The starting design is a 68-residue minibinder that lays two helices against a mostly helical face of its target, trafficking protein particle complex subunit 2-like protein from Rhabditomorpha.

Target sequence: MLGVVGFFIYAKENSRLFDSVNPRYAQQLLEIEMFTFCSLDIVDEKSTKASEMFLGQLYNDQKWRSFGYITNTGVRMILVLDATSAASLKDQEIRLIFKRFHGHYCNTISNPFYEIGTPMQSKWLDEGINDLYSISE

Starting design: NSPEEERRARARHRIITATAQQLLEQGEQILALAAEAGYSPEQLRALERAHIDEAHEILNTLRRILAQ

Modelled complex:
Amino acid sequence: MLGVVGFFIYAKENSRLFDSVNPRYAQQLLEIEMFTFCSLDIVDEKSTKASEMFLGQLYNDQKWRSFGYITNTGVRMILVLDATSAASLKDQEIRLIFKRFHGHYCNTISNPFYEIGTPMQSKWLDEGINDLYSISE
Amino acid sequence: NSPEEERRARARHRIITATAQQLLEQGEQILALAAEAGYSPEQLRALERAHIDEAHEILNTLRRILAQ
């Protein structure tokens, strides 16, 4: 069973736009949030060498693995997986997850009432994350 | 990138990571003390969220200062 822990979206200056932790891991919320920030710290370093939006693995410890993605406009996305389950996924599967969420992000910012750079309230993202957590089952 | 730039980047990352670890431990201690004191689950969740929000602000500020 794939352990999808959370999905996070940040503006270029690292302000939080979207922050979702799978309820299955709610007891470890503080740990996951700190791990994710450590992952976010690595994004700039990886992005300067990247030839594509997918950055690959960002950070890991005994429990978690994070993967990164950065858009042409500097928006950062981080997927956090259970370390055991992350070993069973192929990069292509992770790329497809990011491609889907990039599409949801684009749909969200296409709303003329959305103010760029502010926290996102989006049915597209909410449904997408719920689907992602269901697939992990 | 020069060797000096790489050394500064590593130091910055180490400072951020060490700070994040300290904030995690502090948050765990605060929540444990509040639970022992008998605060409601709703109060514990609010305290946890508040600590996460503060931690994120501290870490982002620190990163901005260290990035120049």

The binder's Ile16, Leu24, Ile52, Ala55 and Leu59 cover a hydrophobic strip formed by the target's Leu29, Leu30, Met34 and Phe37, with salt bridges along its edges. All structures and binding outcomes here are computed predictions, and no experiment supports them.

What happens when R63E reverses a charge in the binder's second helix, where Arg63 forms salt bridges with target Asp41 and Asp44 and a hydrogen bond to the Asp41 backbone? Predicted binding hardly changes, and the starting design remains the running best. Glu63 still rests against Asp41, now like charge beside like, which suggests that those polar links add little net benefit.

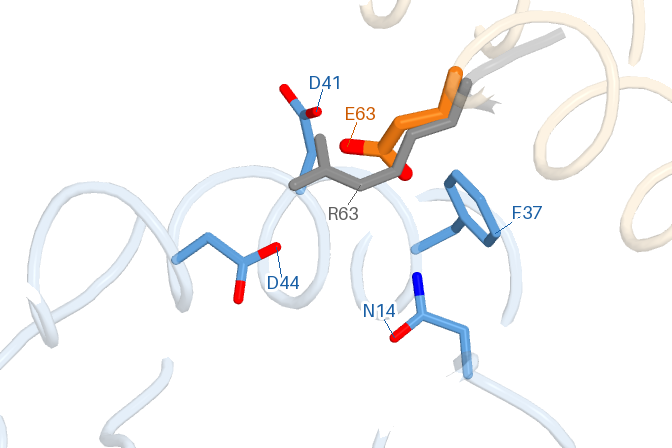
R63E is shown near target Asp41 and Asp44, with the old side chain gray, the new one orange and target residues blue. Each close-up shows one of several predicted models, with close polar atoms joined by dashes; only those that persist from model to model count as bonds in the text.

What about L23M in the first helix, where Leu23 only grazes target Met34? This candidate leaves predicted binding about the same and is set aside. Methionine makes the same glancing contact, so the target probably sees little difference.

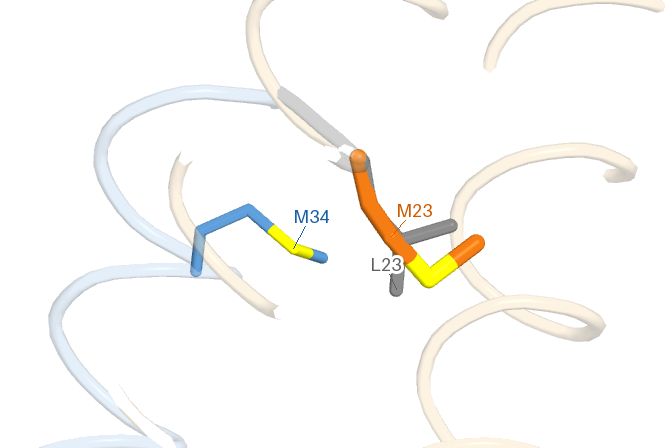
L23M appears beside target Met34.

How does E48V/I52K/R63W fare, given that Glu48 touches target Leu29, Ile52 nestles among Leu29, Leu30 and Glu33, and Arg63 pairs with the aspartates? It is predicted to weaken binding greatly, and the binder cannot be placed reliably. A lysine charge among leucines is a plausible cause, though no substitution is tested alone.

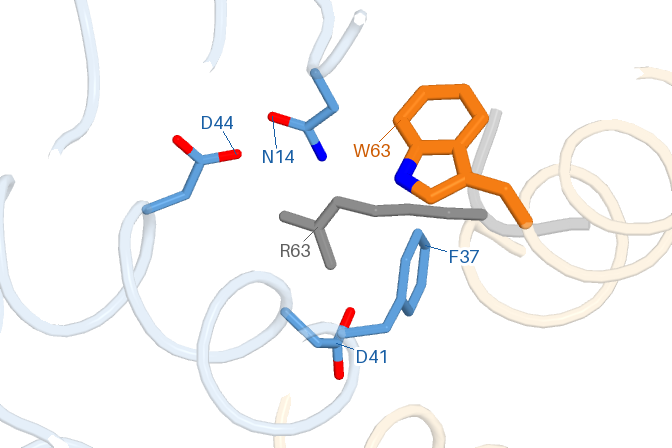
R63W, laid onto the earlier design's pose, is shown with target Phe37, Asp41 and Asp44.

What does A55I/R63L do, enlarging the alanine against target Met34 and replacing the arginine beside Asp41 and Asp44? The prediction is much weaker binding, with no dependable docked structure. Since Arg63 proved replaceable once, crowding by isoleucine is the likelier explanation, but leucine may contribute.

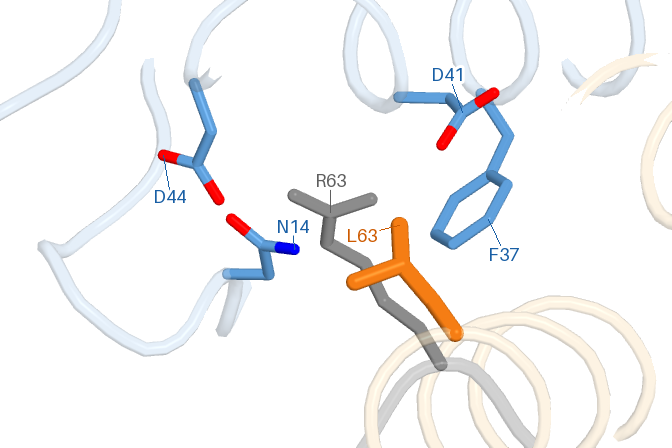
R63L is drawn with target Phe37, Asp41 and Asp44.

Can the second helix take the rings of R49Y/I52F/D53H, where Arg49 pairs with target Glu33, Ile52 meets Leu29, Leu30 and Glu33, and Asp53 pairs with Arg16? Binding is predicted to weaken sharply, and the binder's placement becomes uncertain. Phenylalanine may be too bulky here, and losing the charges behind both salt bridges could add to the cost.

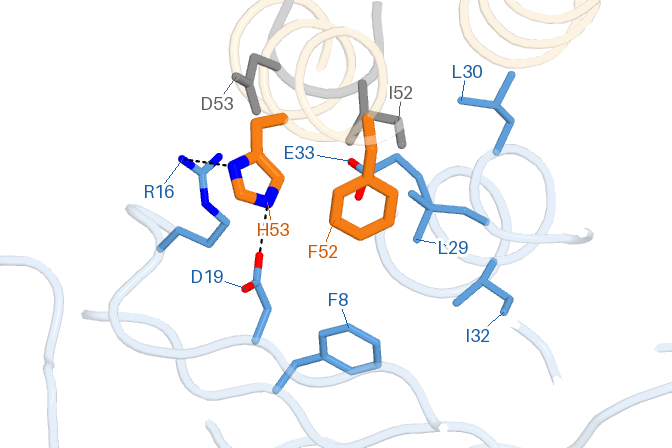
I52F and D53H appear with target Arg16, Leu29, Leu30 and Glu33.

What follows from E48P/R63T, which alters the glutamate on target Leu29 and the arginine facing the aspartates? This pair is predicted to weaken binding severely, leaving no trustworthy contacts to inspect. Proline lacks the backbone hydrogen that a helix uses, so it may distort the second helix.

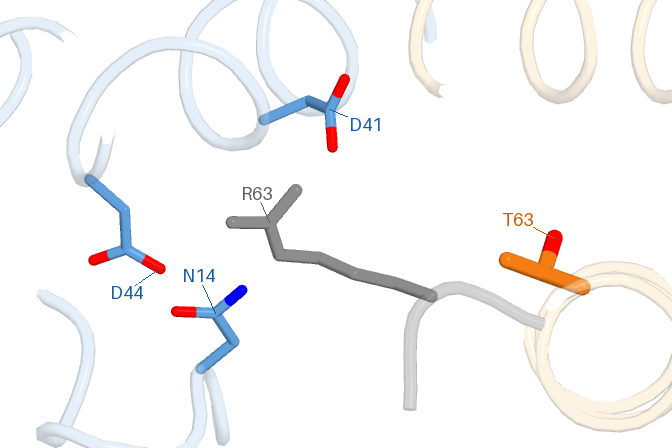
R63T, laid onto the earlier design's pose, is shown with target Asn14, Asp41 and Asp44.

And A20M/L24K/N60F, where Ala20 brushes target Met34 and Cys38, Leu24 covers Leu30, Glu31 and Met34, and Asn60 touches Phe37 and hydrogen-bonds to the Asn14 backbone? Predicted binding weakens by a wide margin. Met20 meets Met34, and Phe60 spreads over Tyr10, Asn14, Arg16, Phe37 and Leu40, but the hydrogen bond disappears and Lys24 gives up Leu30. The binder's His13, His56 and Arg63 also lose packing, so the added bulk may shift the helices.

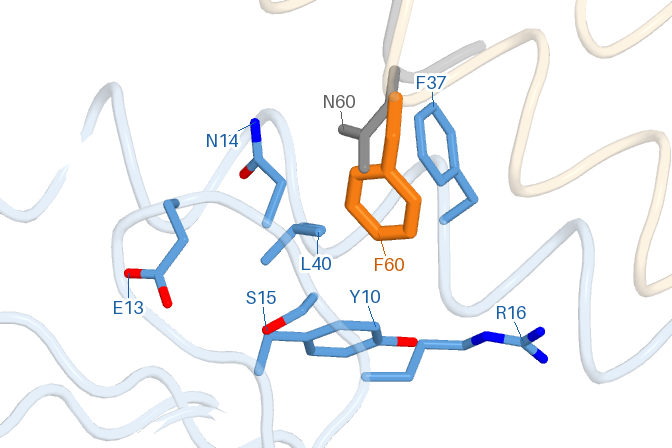
N60F is shown among target Tyr10, Asn14, Arg16, Phe37 and Leu40.

Does H13F matter, when His13 in the first helix hydrogen-bonds to target Asp41 and leans on it and Ile42? No clear change in binding is predicted, so the starting design stays. Phe13 keeps both neighbors and reaches Tyr59, perhaps offsetting the loss of the hydrogen bond and of binder Ile16's contact with target Phe37.

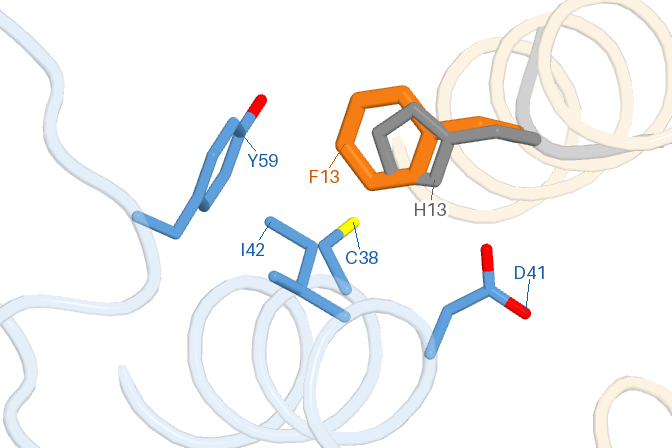
H13F appears with target Asp41, Ile42 and Tyr59.

What comes of T17V, which swaps a hydroxyl for a methyl where the first helix lies against target Cys38? It is predicted to strengthen binding and becomes the running best. Valine keeps the same contact with nearly the same shape, so the gain probably comes from no longer burying a polar group against a largely nonpolar side chain.

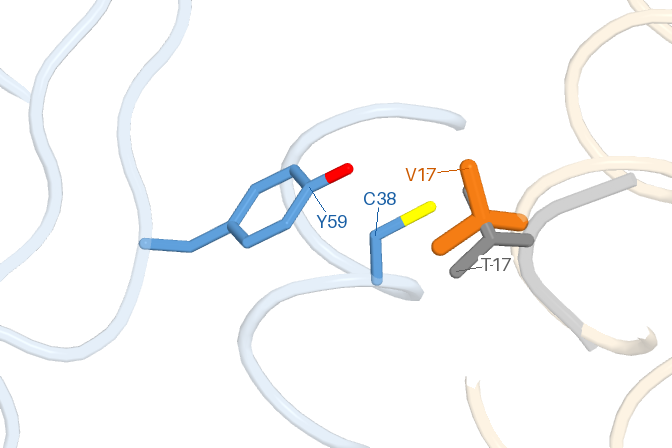
T17V is shown beside target Cys38 and Tyr59.

With Val17 in place, what is the effect of Q29R/A50S, one substitution in each helix at positions lacking consistent target contact? Binding is predicted to strengthen, and both are carried forward. Neither new residue engages the target, yet binder His56 now meets target Tyr10, and binder Asn60 hydrogen-bonds to the Glu13 backbone. A subtle adjustment of the helices may be responsible.

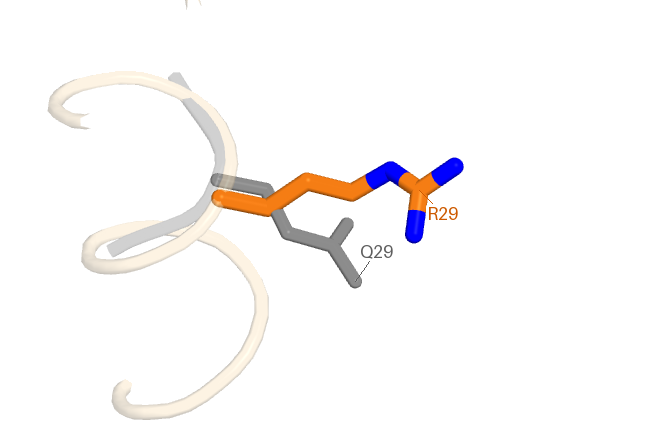
Q29R is shown with no target residue near enough to draw.

How does the target receive H13R/D53E, which replaces the histidine on its Asp41 and Ile42 and lengthens the partner of its Arg16? The candidate is predicted to weaken binding substantially. Arg13 keeps Ile42 but trades Asp41 for a salt bridge with Glu45, Glu53 still pairs with Arg16, and binder Asn60 loses its bond to target Glu13. The new salt bridge apparently cannot repay those losses.

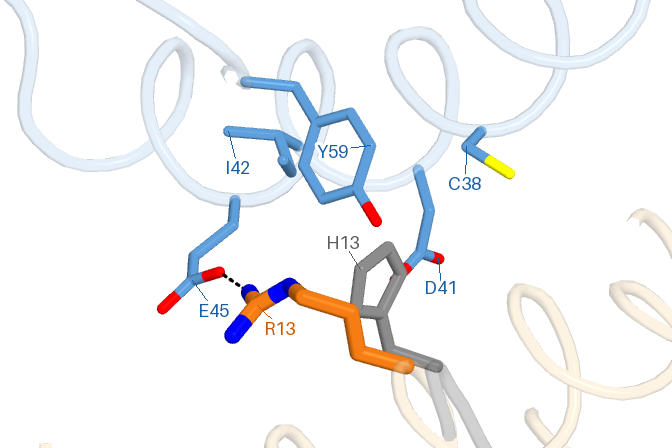
H13R appears with target Asp41, Ile42 and Glu45.

What if Q26E/I58K adds a charge to each helix, replacing residues with no lasting hold on the target? Predicted binding stays level, and the running best is unchanged. Neither new side chain settles on the target, which probably explains the indifference.

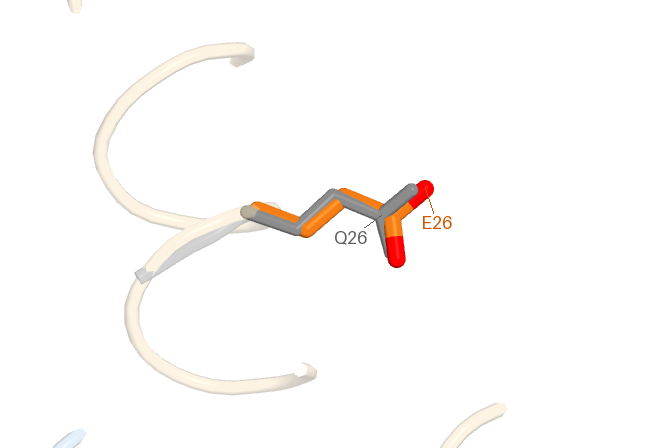
Q26E is drawn without any target residue in range.

Where does H13Y/L24T/R49E lead, with His13 on target Asp41 and Ile42, Leu24 on Leu30 and Glu31, and Arg49 paired with Glu33 near the like-charged Arg16? It leads to far weaker predicted binding. Tyr13 and Thr24 keep their neighbors, but the Asp41 hydrogen bond goes and Glu49 disengages, possibly repelled by Glu33. Binder Ile16 also loses target Phe37, and binder His56 loses Tyr10 and its bond to the Asn14 backbone, suggesting a broad loosening.

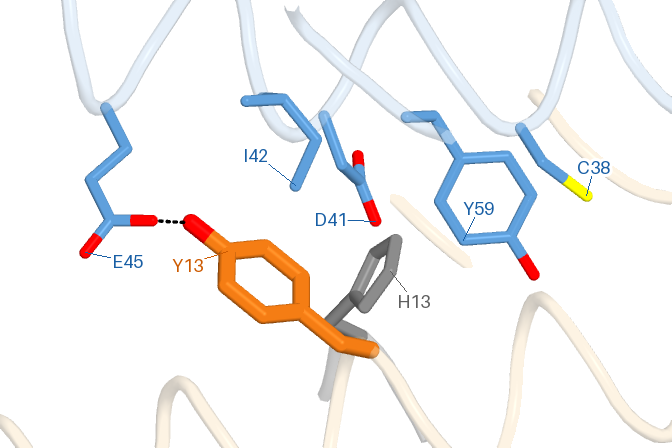
H13Y is shown with target Asp41, Ile42 and Tyr59.

What about E48D/L59K, shortening the side chain on target Leu29 and replacing the leucine on Phe37? Binding is predicted to weaken drastically, and no convincing arrangement emerges. Burying lysine in the hydrophobic strip seems costly, although the shorter aspartate may share the blame.

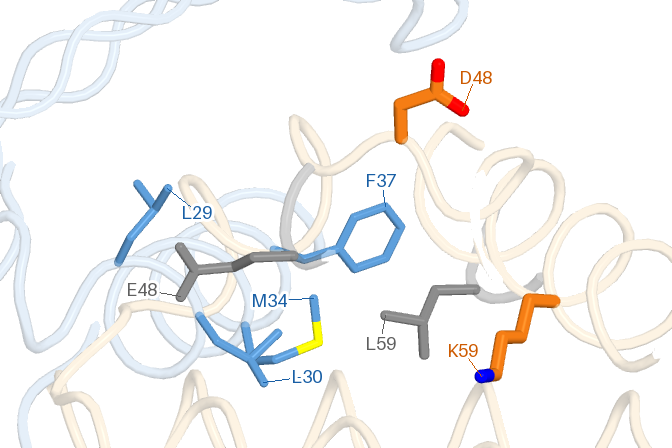
L59K and E48D, laid onto the earlier design's pose, appear with target Leu29 and Phe37.

How does E28Q/H51Y/T61G compare, when Glu28 skims target Leu30, His51 rests on it, and Thr61 has no regular target partner? It is predicted to strengthen binding and takes over as the running best. Gln28 still skims Leu30, Tyr51 lies against it, and Gly61 remains uninvolved. The larger ring may cover the leucine better, but these similar contacts cannot show which substitution matters.

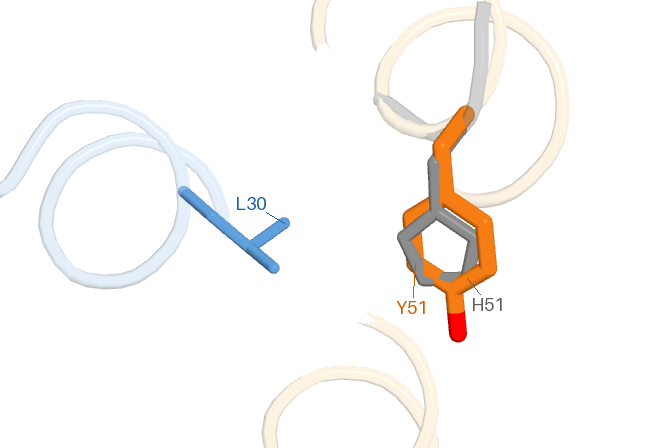
H51Y is shown beside target Leu30.

Does Q28N make a difference, trimming the glutamine at the fringe of target Leu30? Predicted binding is essentially unchanged, so Gln28 stays. Asparagine makes equally faint contact, suggesting that this position bears little load.

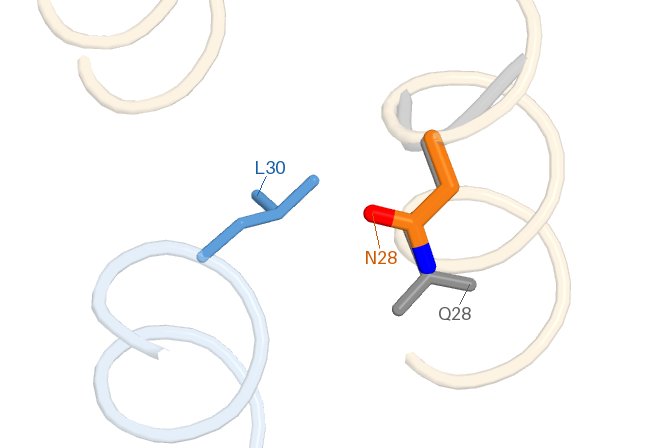
Q28N appears near target Leu30.

The best design overall carries T17V/E28Q/Q29R/A50S/H51Y/T61G, which together are predicted to strengthen binding greatly over the start.

Final design: NSPEEERRARARHRIIVATAQQLLEQGQRILALAAEAGYSPEQLRALERSYIDEAHEILNGLRRILAQ

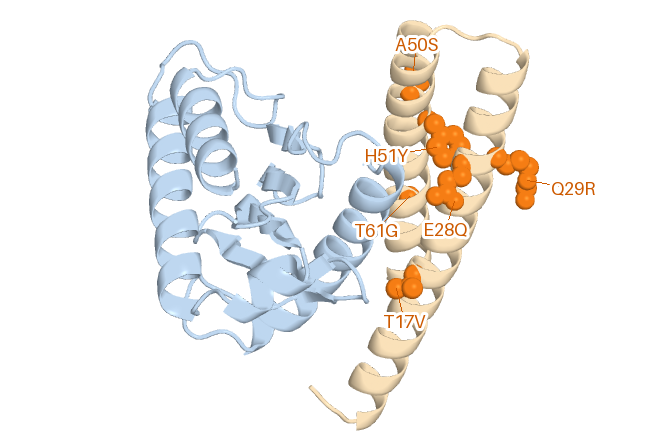
The final complex shows the target in pale blue and the binder in pale orange, with side chains that differ from the start as orange spheres.

So what does this target want? The predictions favor a closely fitted, largely nonpolar center. From the binder's first helix, Ile16 meets target Phe37, Val17 meets Cys38 and Tyr59, and Leu24 meets Leu30 and Met34. From the second, Tyr51 and Ile52 cover the Leu29 and Leu30 patch, small Ala55 fits against Met34, and Leu59 covers Phe37. Valine at position 17 is the only gain traced to a single substitution.

Around that center, the favored design places polar partners: binder His13 with target Asp41, Asp53 with Arg16, Glu6 with Lys49, and His56 and Asn60 with the loop holding Glu13 and Asn14. Binder Arg63 pairs with the target's aspartates but tolerates glutamate, and position 13 tolerates phenylalanine.

The predictions disfavor candidates with lysine at binder positions 24, 52 or 59, extra bulk at 52, 55 or 60, or proline at 48, though each warning comes from combined substitutions. Preserving the fit of the hydrophobic strip and its bordering hydrogen bonds appears to matter more than adding large side chains or new salt bridges.